Designing a minibinder against a DUF4830 domain-containing protein

The target is a DUF4830 domain-containing protein from Bacillales, or possibly one domain of it. Its site brings together helices, strands and loops.

The target sequence is: MNTLKYLLILFLLSLSIGCTGETKTTSEQSISRSYLEEKGYRISSKDGQVESYELTEQKLSVLPYMMYWGLQRVNPSDYIGKTIHIQKFTVTNHPLSKDKVDVFVYLADGQPIGGTSFPYGDTTDGGYWSIEGKNLEDIQGMSYQEWRKSWTEKYKSTSPDEA

The 66-residue starting binder is: NKKKKLKKLILELKKSNDLDIDDEDFDSLIDLAEKGDEASLERVREALGFLRGYQRYIRRKKKKKQ

All structures and effects on binding here come from computation, not experiment.

At the start, the binder's third helix supplies most contacts. Its Phe50 and Tyr54 lie against target Tyr128, while Arg43 and Arg56 pair with target Glu51 and Asp125. Elsewhere, binder Leu29 rests on target Leu63, and binder Asp22 pairs with target Arg148. This is the first working design, and each mutant is made from, and compared with, the working design of the moment.

What happens with D20S and R56N? Predicted affinity stays about the same. Ser20, in a binder loop, settles against target Gln145, while Asn56 gives up arginine's salt bridge and hydrogen bond to target Asp125. Either the effects cancel or that bridge contributes little.

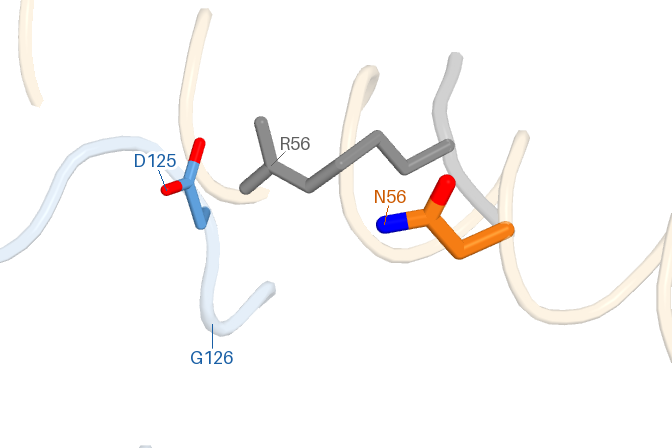
R56N beside target Asp125 and Gly126, with the old side chain gray, the new one orange and target residues blue. The close-ups each come from a single predicted structure, whose polar contacts are dashed; the text follows the consensus of the predictions, so the two can differ.

How do L29S and Y54F fare? The mutant is a poorer predicted binder. Serine removes second-helix bulk that covered target Leu63, and phenylalanine drops the hydroxyl from a ring lying on target Tyr128 and Tyr144. The mutant cannot be placed reliably, so its contacts offer no explanation.

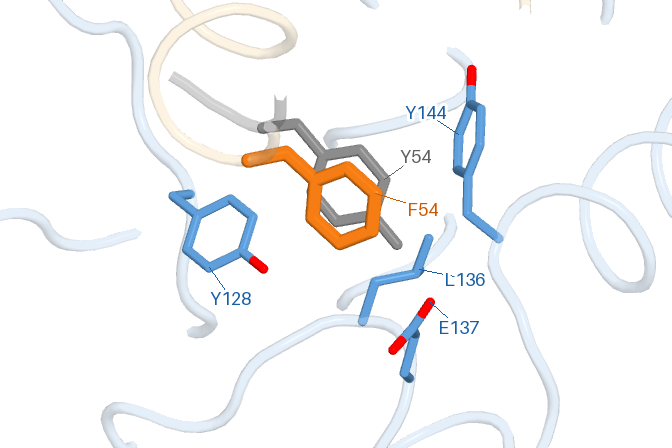
Y54F with target Tyr128, Leu136, Glu137 and Tyr144.

And I21H with R56A? The computed result is essentially unchanged. Where the loop's isoleucine only grazed the target, His21 nestles against target Leu63 and hydrogen bonds to Tyr144 and Arg148. Ala56 loses hold of target Asp125, again suggesting that this design can spare the arginine.

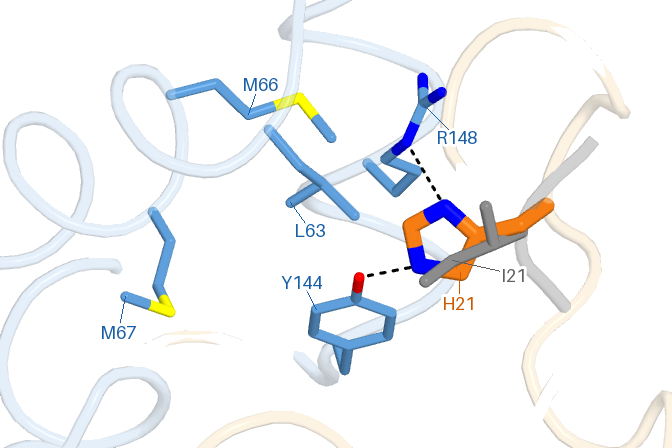
I21H among target Leu63, Met66, Met67, Tyr144 and Arg148.

What comes of L19I, D20G and D25S? They make little difference in silico. Ile19 gains a backbone hydrogen bond to target Gln145, but Gly20 and second-helix Ser25 only skim the surface. The original residues were scarcely engaged, so there was probably little to lose.

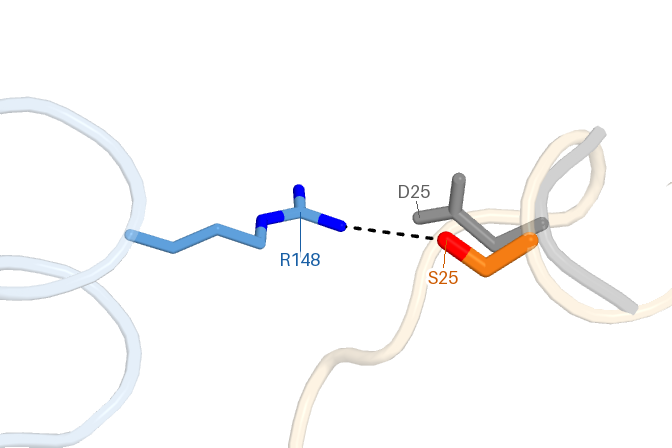
D25S near target Arg148, with the old binder laid onto the new pose.

What about E46Q and F50M, in the third helix? Predicted affinity increases greatly. Glu46 sat near target Glu51, and neutral glutamine plausibly relieves that repulsion. Flexible Met50 keeps phenylalanine's contacts with target Tyr68 and Tyr128 and adds Met67 and Phe118. Neither edit can claim the gain alone, and both enter the working design.

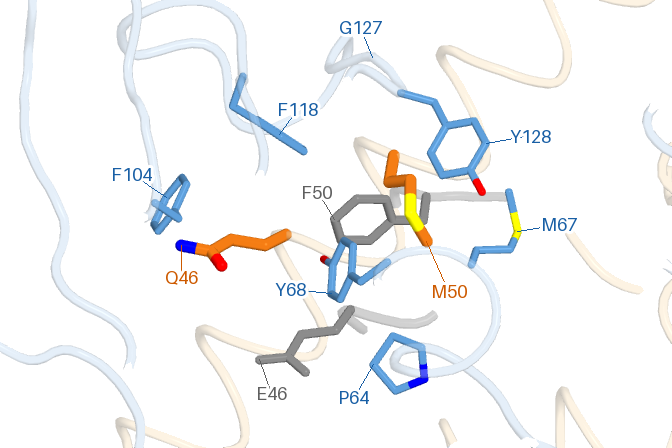
F50M and E46Q with target Met67, Tyr68, Phe104, Phe118 and Tyr128.

Where do L19A and R45K lead? This pair is computed to be strongly unfavorable. Leu19 had come to lie on target Tyr144, and small alanine loses that packing. Lys45 exchanges a hydrogen bond to the backbone of target Thr123 for a salt bridge with Asp122. The new charge pair apparently cannot offset the losses, which include binder Ser28's bond to target Leu63.

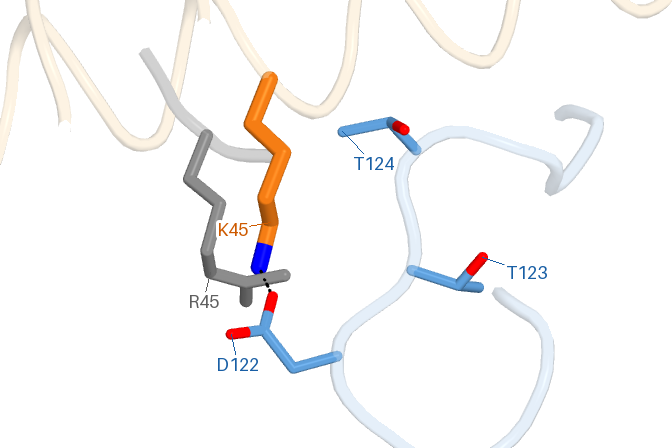
R45K beside target Asp122, Thr123 and Thr124.

What follows from M50F, G53Q and Y54Q? The mutant is a better predicted binder, and its pose shifts. The restored Phe50 now lies among target Met67, Tyr128, Leu136, Tyr144 and Trp147, nonpolar surroundings suited to a ring. Gln53 reaches where glycine could not, hydrogen bonding to the backbone of target Tyr128. Gln54 keeps contact with target Tyr144 but loses Tyr128 and Glu137, perhaps making room for Phe50. All three edits are carried forward.

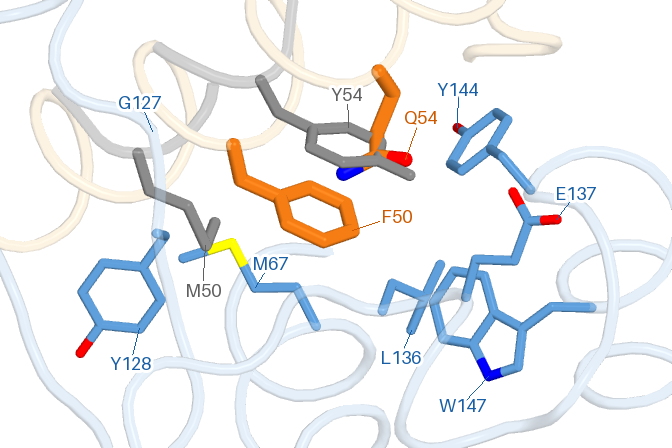
M50F and Y54Q among target Met67, Tyr128, Leu136, Tyr144 and Trp147.

How does the binder respond to D22L and D25P? Predicted affinity is lower. Both aspartates paired with target Arg148, and Asp22 also with Lys156. Leu22 finds no lasting partner, while Pro25 still touches target Leu63 but loses the hydrogen bond to its backbone. Stripping both acids from beside a basic patch is a likely cause.

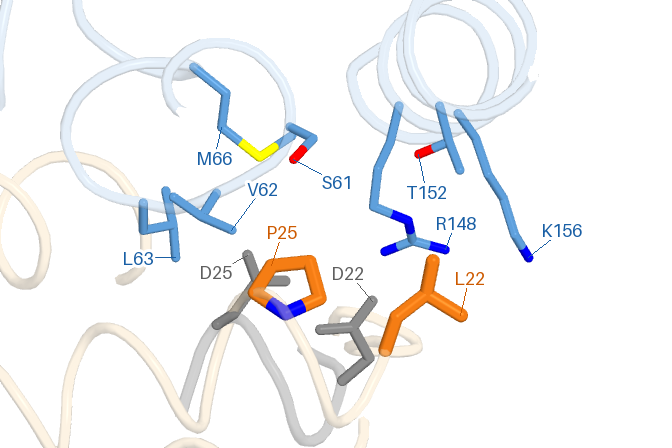
D25P and D22L near target Leu63, Arg148 and Lys156.

What do R45Q, Q46M and F50Y do? The mutant underperforms in silico. Gln45 loses a salt bridge to target Asp122, and Met46 trades a hydrogen bond with target Tyr68 for packing on Phe104 and Phe118. Tyr50 bonds to target Glu137 but leaves Tyr128, Leu136 and Trp147, so its hydroxyl may draw the ring out of its nonpolar seat.

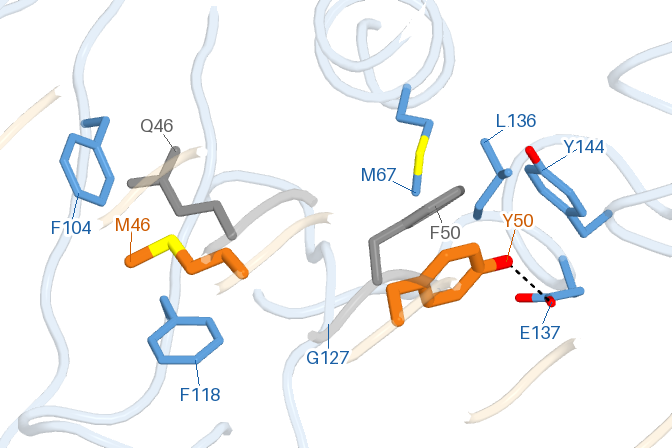
F50Y and Q46M with target Met67, Phe104, Phe118, Glu137 and Tyr144.

What is the effect of L19F, Q53N and R56H? Predicted affinity decreases sharply, and the pose moves. Phe19 loses leucine's grip on target Tyr144. Asn53, a carbon shorter than glutamine, no longer bonds to the backbone of target Tyr128, and His56 lets go of target Asp125. Reach may matter along this target loop.

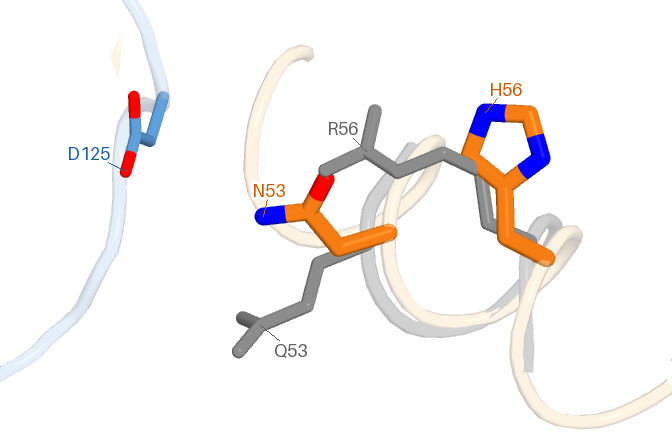
Q53N and R56H near target Asp125, with the old binder laid onto the new pose.

How about L9F, L48A and F50L? The mutant is a much poorer predicted binder. First-helix Phe9 makes no lasting contact, though leucine made hardly any. Ala48 falls short of target Thr124. Leu50 touches target Tyr68 and Tyr128 but abandons Met67, Leu136, Tyr144 and Trp147, suggesting that it fills this space less well than phenylalanine.

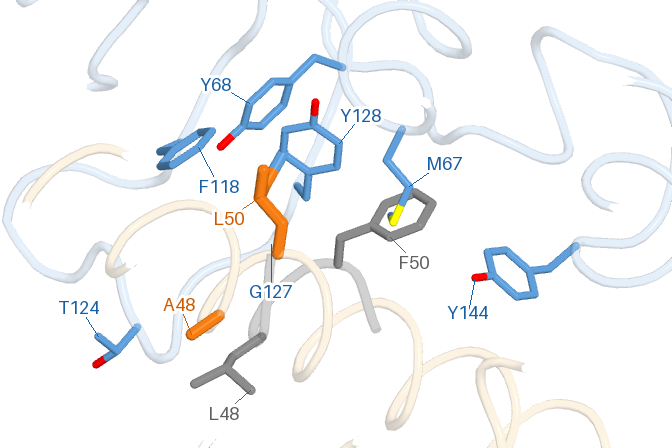
F50L and L48A with target Met67, Tyr68, Thr124, Tyr128 and Tyr144.

What if L9F comes with D20N and R43A? Predicted affinity is far lower. Phe9 again stays clear of the target, and Asn20 loses a backbone hydrogen bond to target Arg148. Ala43 forfeits the salt bridge to target Glu51 and the packing on Tyr65 and Tyr68. That looks the costliest loss, although Phe9 could also disturb the binder's fold.

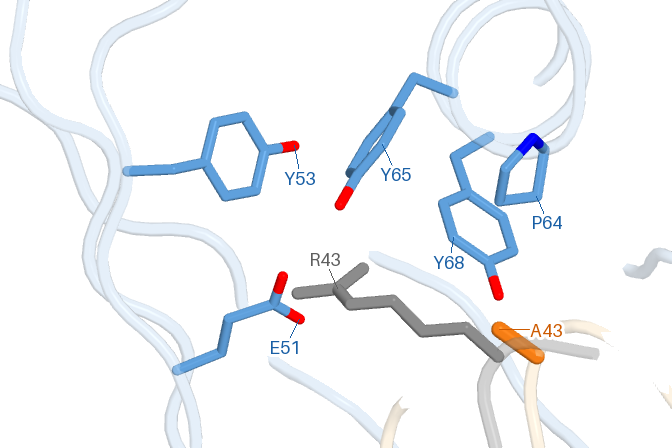
R43A near target Glu51, Pro64, Tyr65 and Tyr68.

What results from I21V, D25K and L48V? The combination is computed to be highly unfavorable. Val21 gives up only a faint contact, while Val48 misses target Thr124. Lys25 reverses a charge that paired with target Arg148 and turns to Ser61 and Val62. Binder Asp22 and Glu24 lose their salt bridges too, as might happen if the basic patch repels lysine.

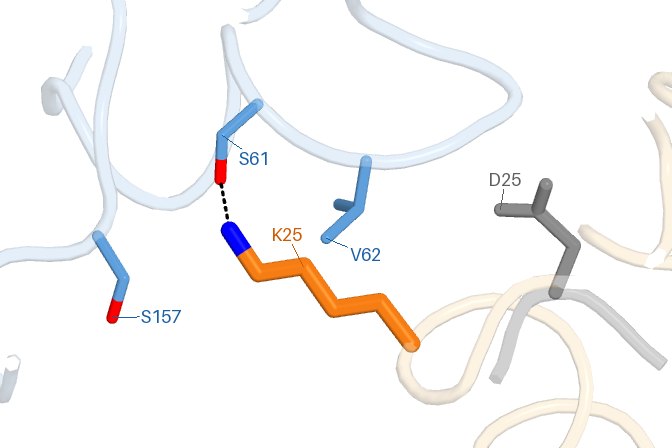
D25K with target Ser61, Val62 and Ser157, the old binder laid onto the new pose.

How do L51F and Q54L compare? This mutant underperforms badly in silico. Binder Phe51 keeps target Leu63 and adds Tyr144, while Leu54 keeps Tyr144 and adds Glu137. Yet binder Leu19 and Asp20 lose their backbone bonds to target Tyr144 and Arg148. Crowding around that tyrosine may dislodge the binder's loop.

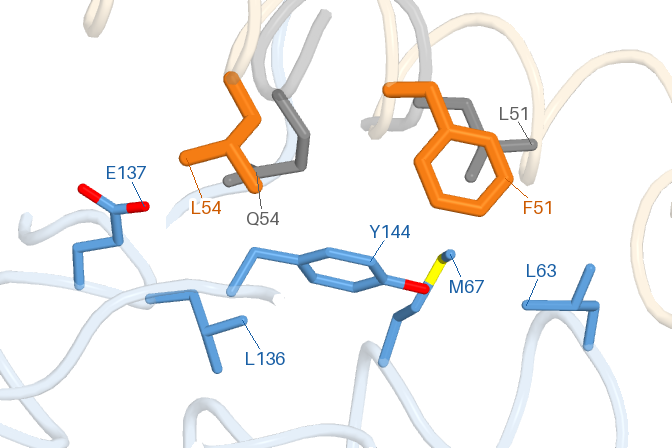
L51F and Q54L with target Leu63, Met67, Glu137 and Tyr144.

What do K2R, Q53H and R56H bring? Predicted affinity decreases steeply. Arg2, in the first helix, turns a glancing contact with target Asp122 into a salt bridge. However, His53 lies on target Gly126 and Gly127 without glutamine's bond to Tyr128, and His56 again releases Asp125. These lost backbone bonds may outweigh the new bridge.

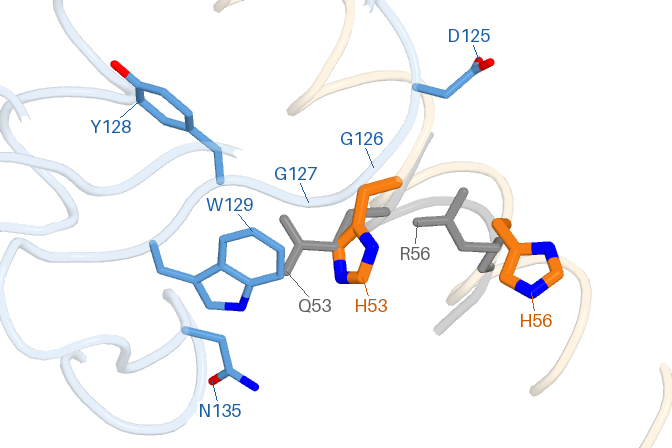
Q53H and R56H along target Asp125, Gly126, Gly127 and Tyr128.

What happens with Q46W and G49Y? The mutant is a poorer predicted binder. Trp46 trades the hydrogen bond to target Tyr68 for broad packing that includes Phe118 and Trp129, and Tyr49 presses on target Thr124 and Asp125, where glycine left space. The pose shifts and binder Leu19 and Asp22 lose contacts, so the added bulk may lever the binder aside.

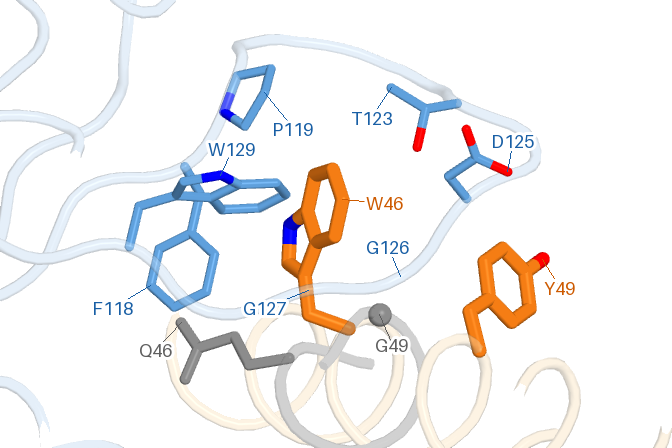
Q46W and G49Y with target Phe118, Thr123, Asp125 and Trp129.

And R43K with L48I? The mutant outperforms the working design in silico. Lys43 preserves the salt bridge to target Glu51 and rests on Pro64 instead of Tyr65 and Tyr68, while Ile48 stays on target Thr124. Binder Gln46 and Arg56 gain hydrogen bonds to target Tyr128 and Gly126, hinting at a subtly improved fit. Both edits are kept.

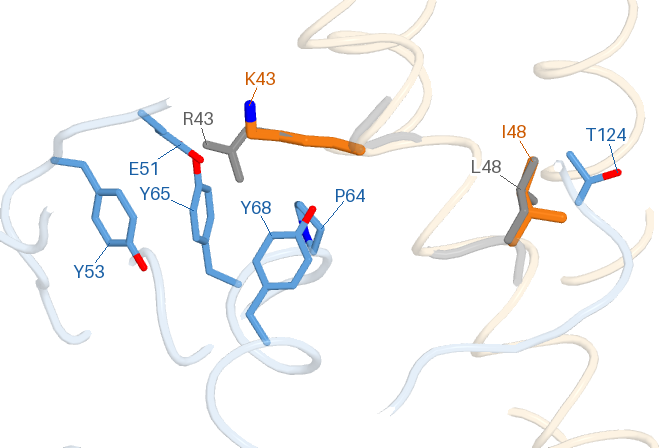
R43K and L48I with target Glu51, Pro64, Tyr65, Tyr68 and Thr124.

What comes of L9M, L19I and D22N? Predicted affinity holds roughly level. Met9 reaches target Thr124, and Ile19 still lies on target Tyr144, though without leucine's backbone bond. Asn22 loses its salt bridges to target Arg148 and Lys156. Those may be dispensable while binder Glu24 and Asp25 remain, or offset by the new contacts.

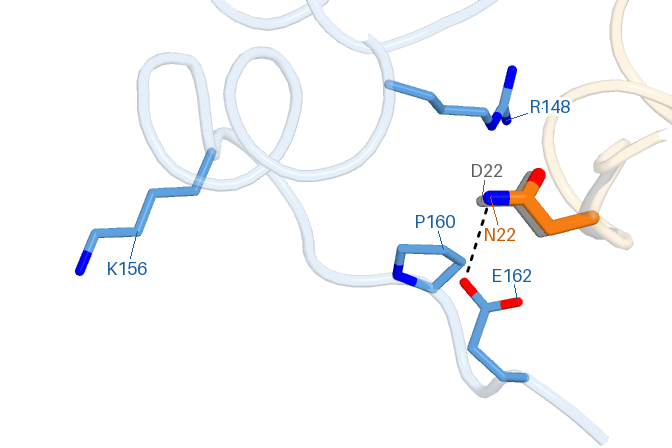
D22N near target Arg148 and Lys156.

How do E24W, L29Y and Q54V fare? Predicted affinity is much lower. Trp24 swaps a salt bridge with target Lys156 for packing on Leu63, Met66 and Arg148. Tyr29 moves from target Leu63 to Pro64, and Val54 keeps target Tyr144 but loses Leu136. Binder Asp22's bridges also vanish, suggesting that bulky rings serve this basic edge poorly.

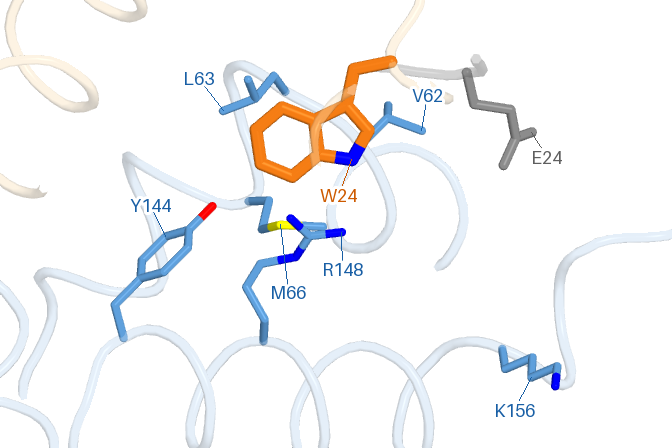
E24W among target Leu63, Met66, Arg148 and Lys156.

The best design carries R43K, E46Q, L48I, G53Q and Y54Q, with Phe50 restored. It is a far better predicted binder than the start, and its interface is modelled with confidence.

Its sequence is: NKKKKLKKLILELKKSNDLDIDDEDFDSLIDLAEKGDEASLEKVRQAIGFLRQQQRYIRRKKKKKQ

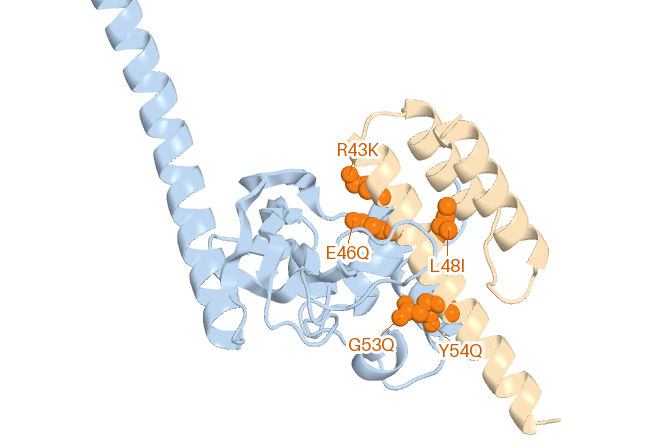
The final complex, target pale blue and binder pale orange, with side chains that differ from the start as orange spheres.

What, then, does this target want? Since the edits came in groups, each preference is an inference. The predictions favor a nonpolar center, with binder Phe50 among target Met67, Tyr128, Leu136 and Tyr144. Methionine also served there in an earlier pose, whereas leucine and tyrosine appear only in poorer mutants. Around it, they favor leucine or isoleucine at binder positions 19 and 48, against target Tyr144 and Thr124, and leucine at 29 and 51, against target Leu63.

They also favor glutamine at binder position 46, bonding to target Tyr68 and Tyr128, at 53, reaching the Tyr128 backbone, and at 54, resting on Leu136 and Tyr144. At the edges they favor complementary charge: binder Lys43 facing target Glu51, and binder Glu24 and Asp25 facing target Lys156 and Arg148, with Asp22 more negotiable.

The predictions argue against an acid at binder position 46, a positive charge at 25, shortened side chains at 19, 43, 48 or 53, and extra aromatic bulk at 24, 29, 46, 49 or 51. New contacts repeatedly fail to raise predicted affinity when the binder loses its hold elsewhere.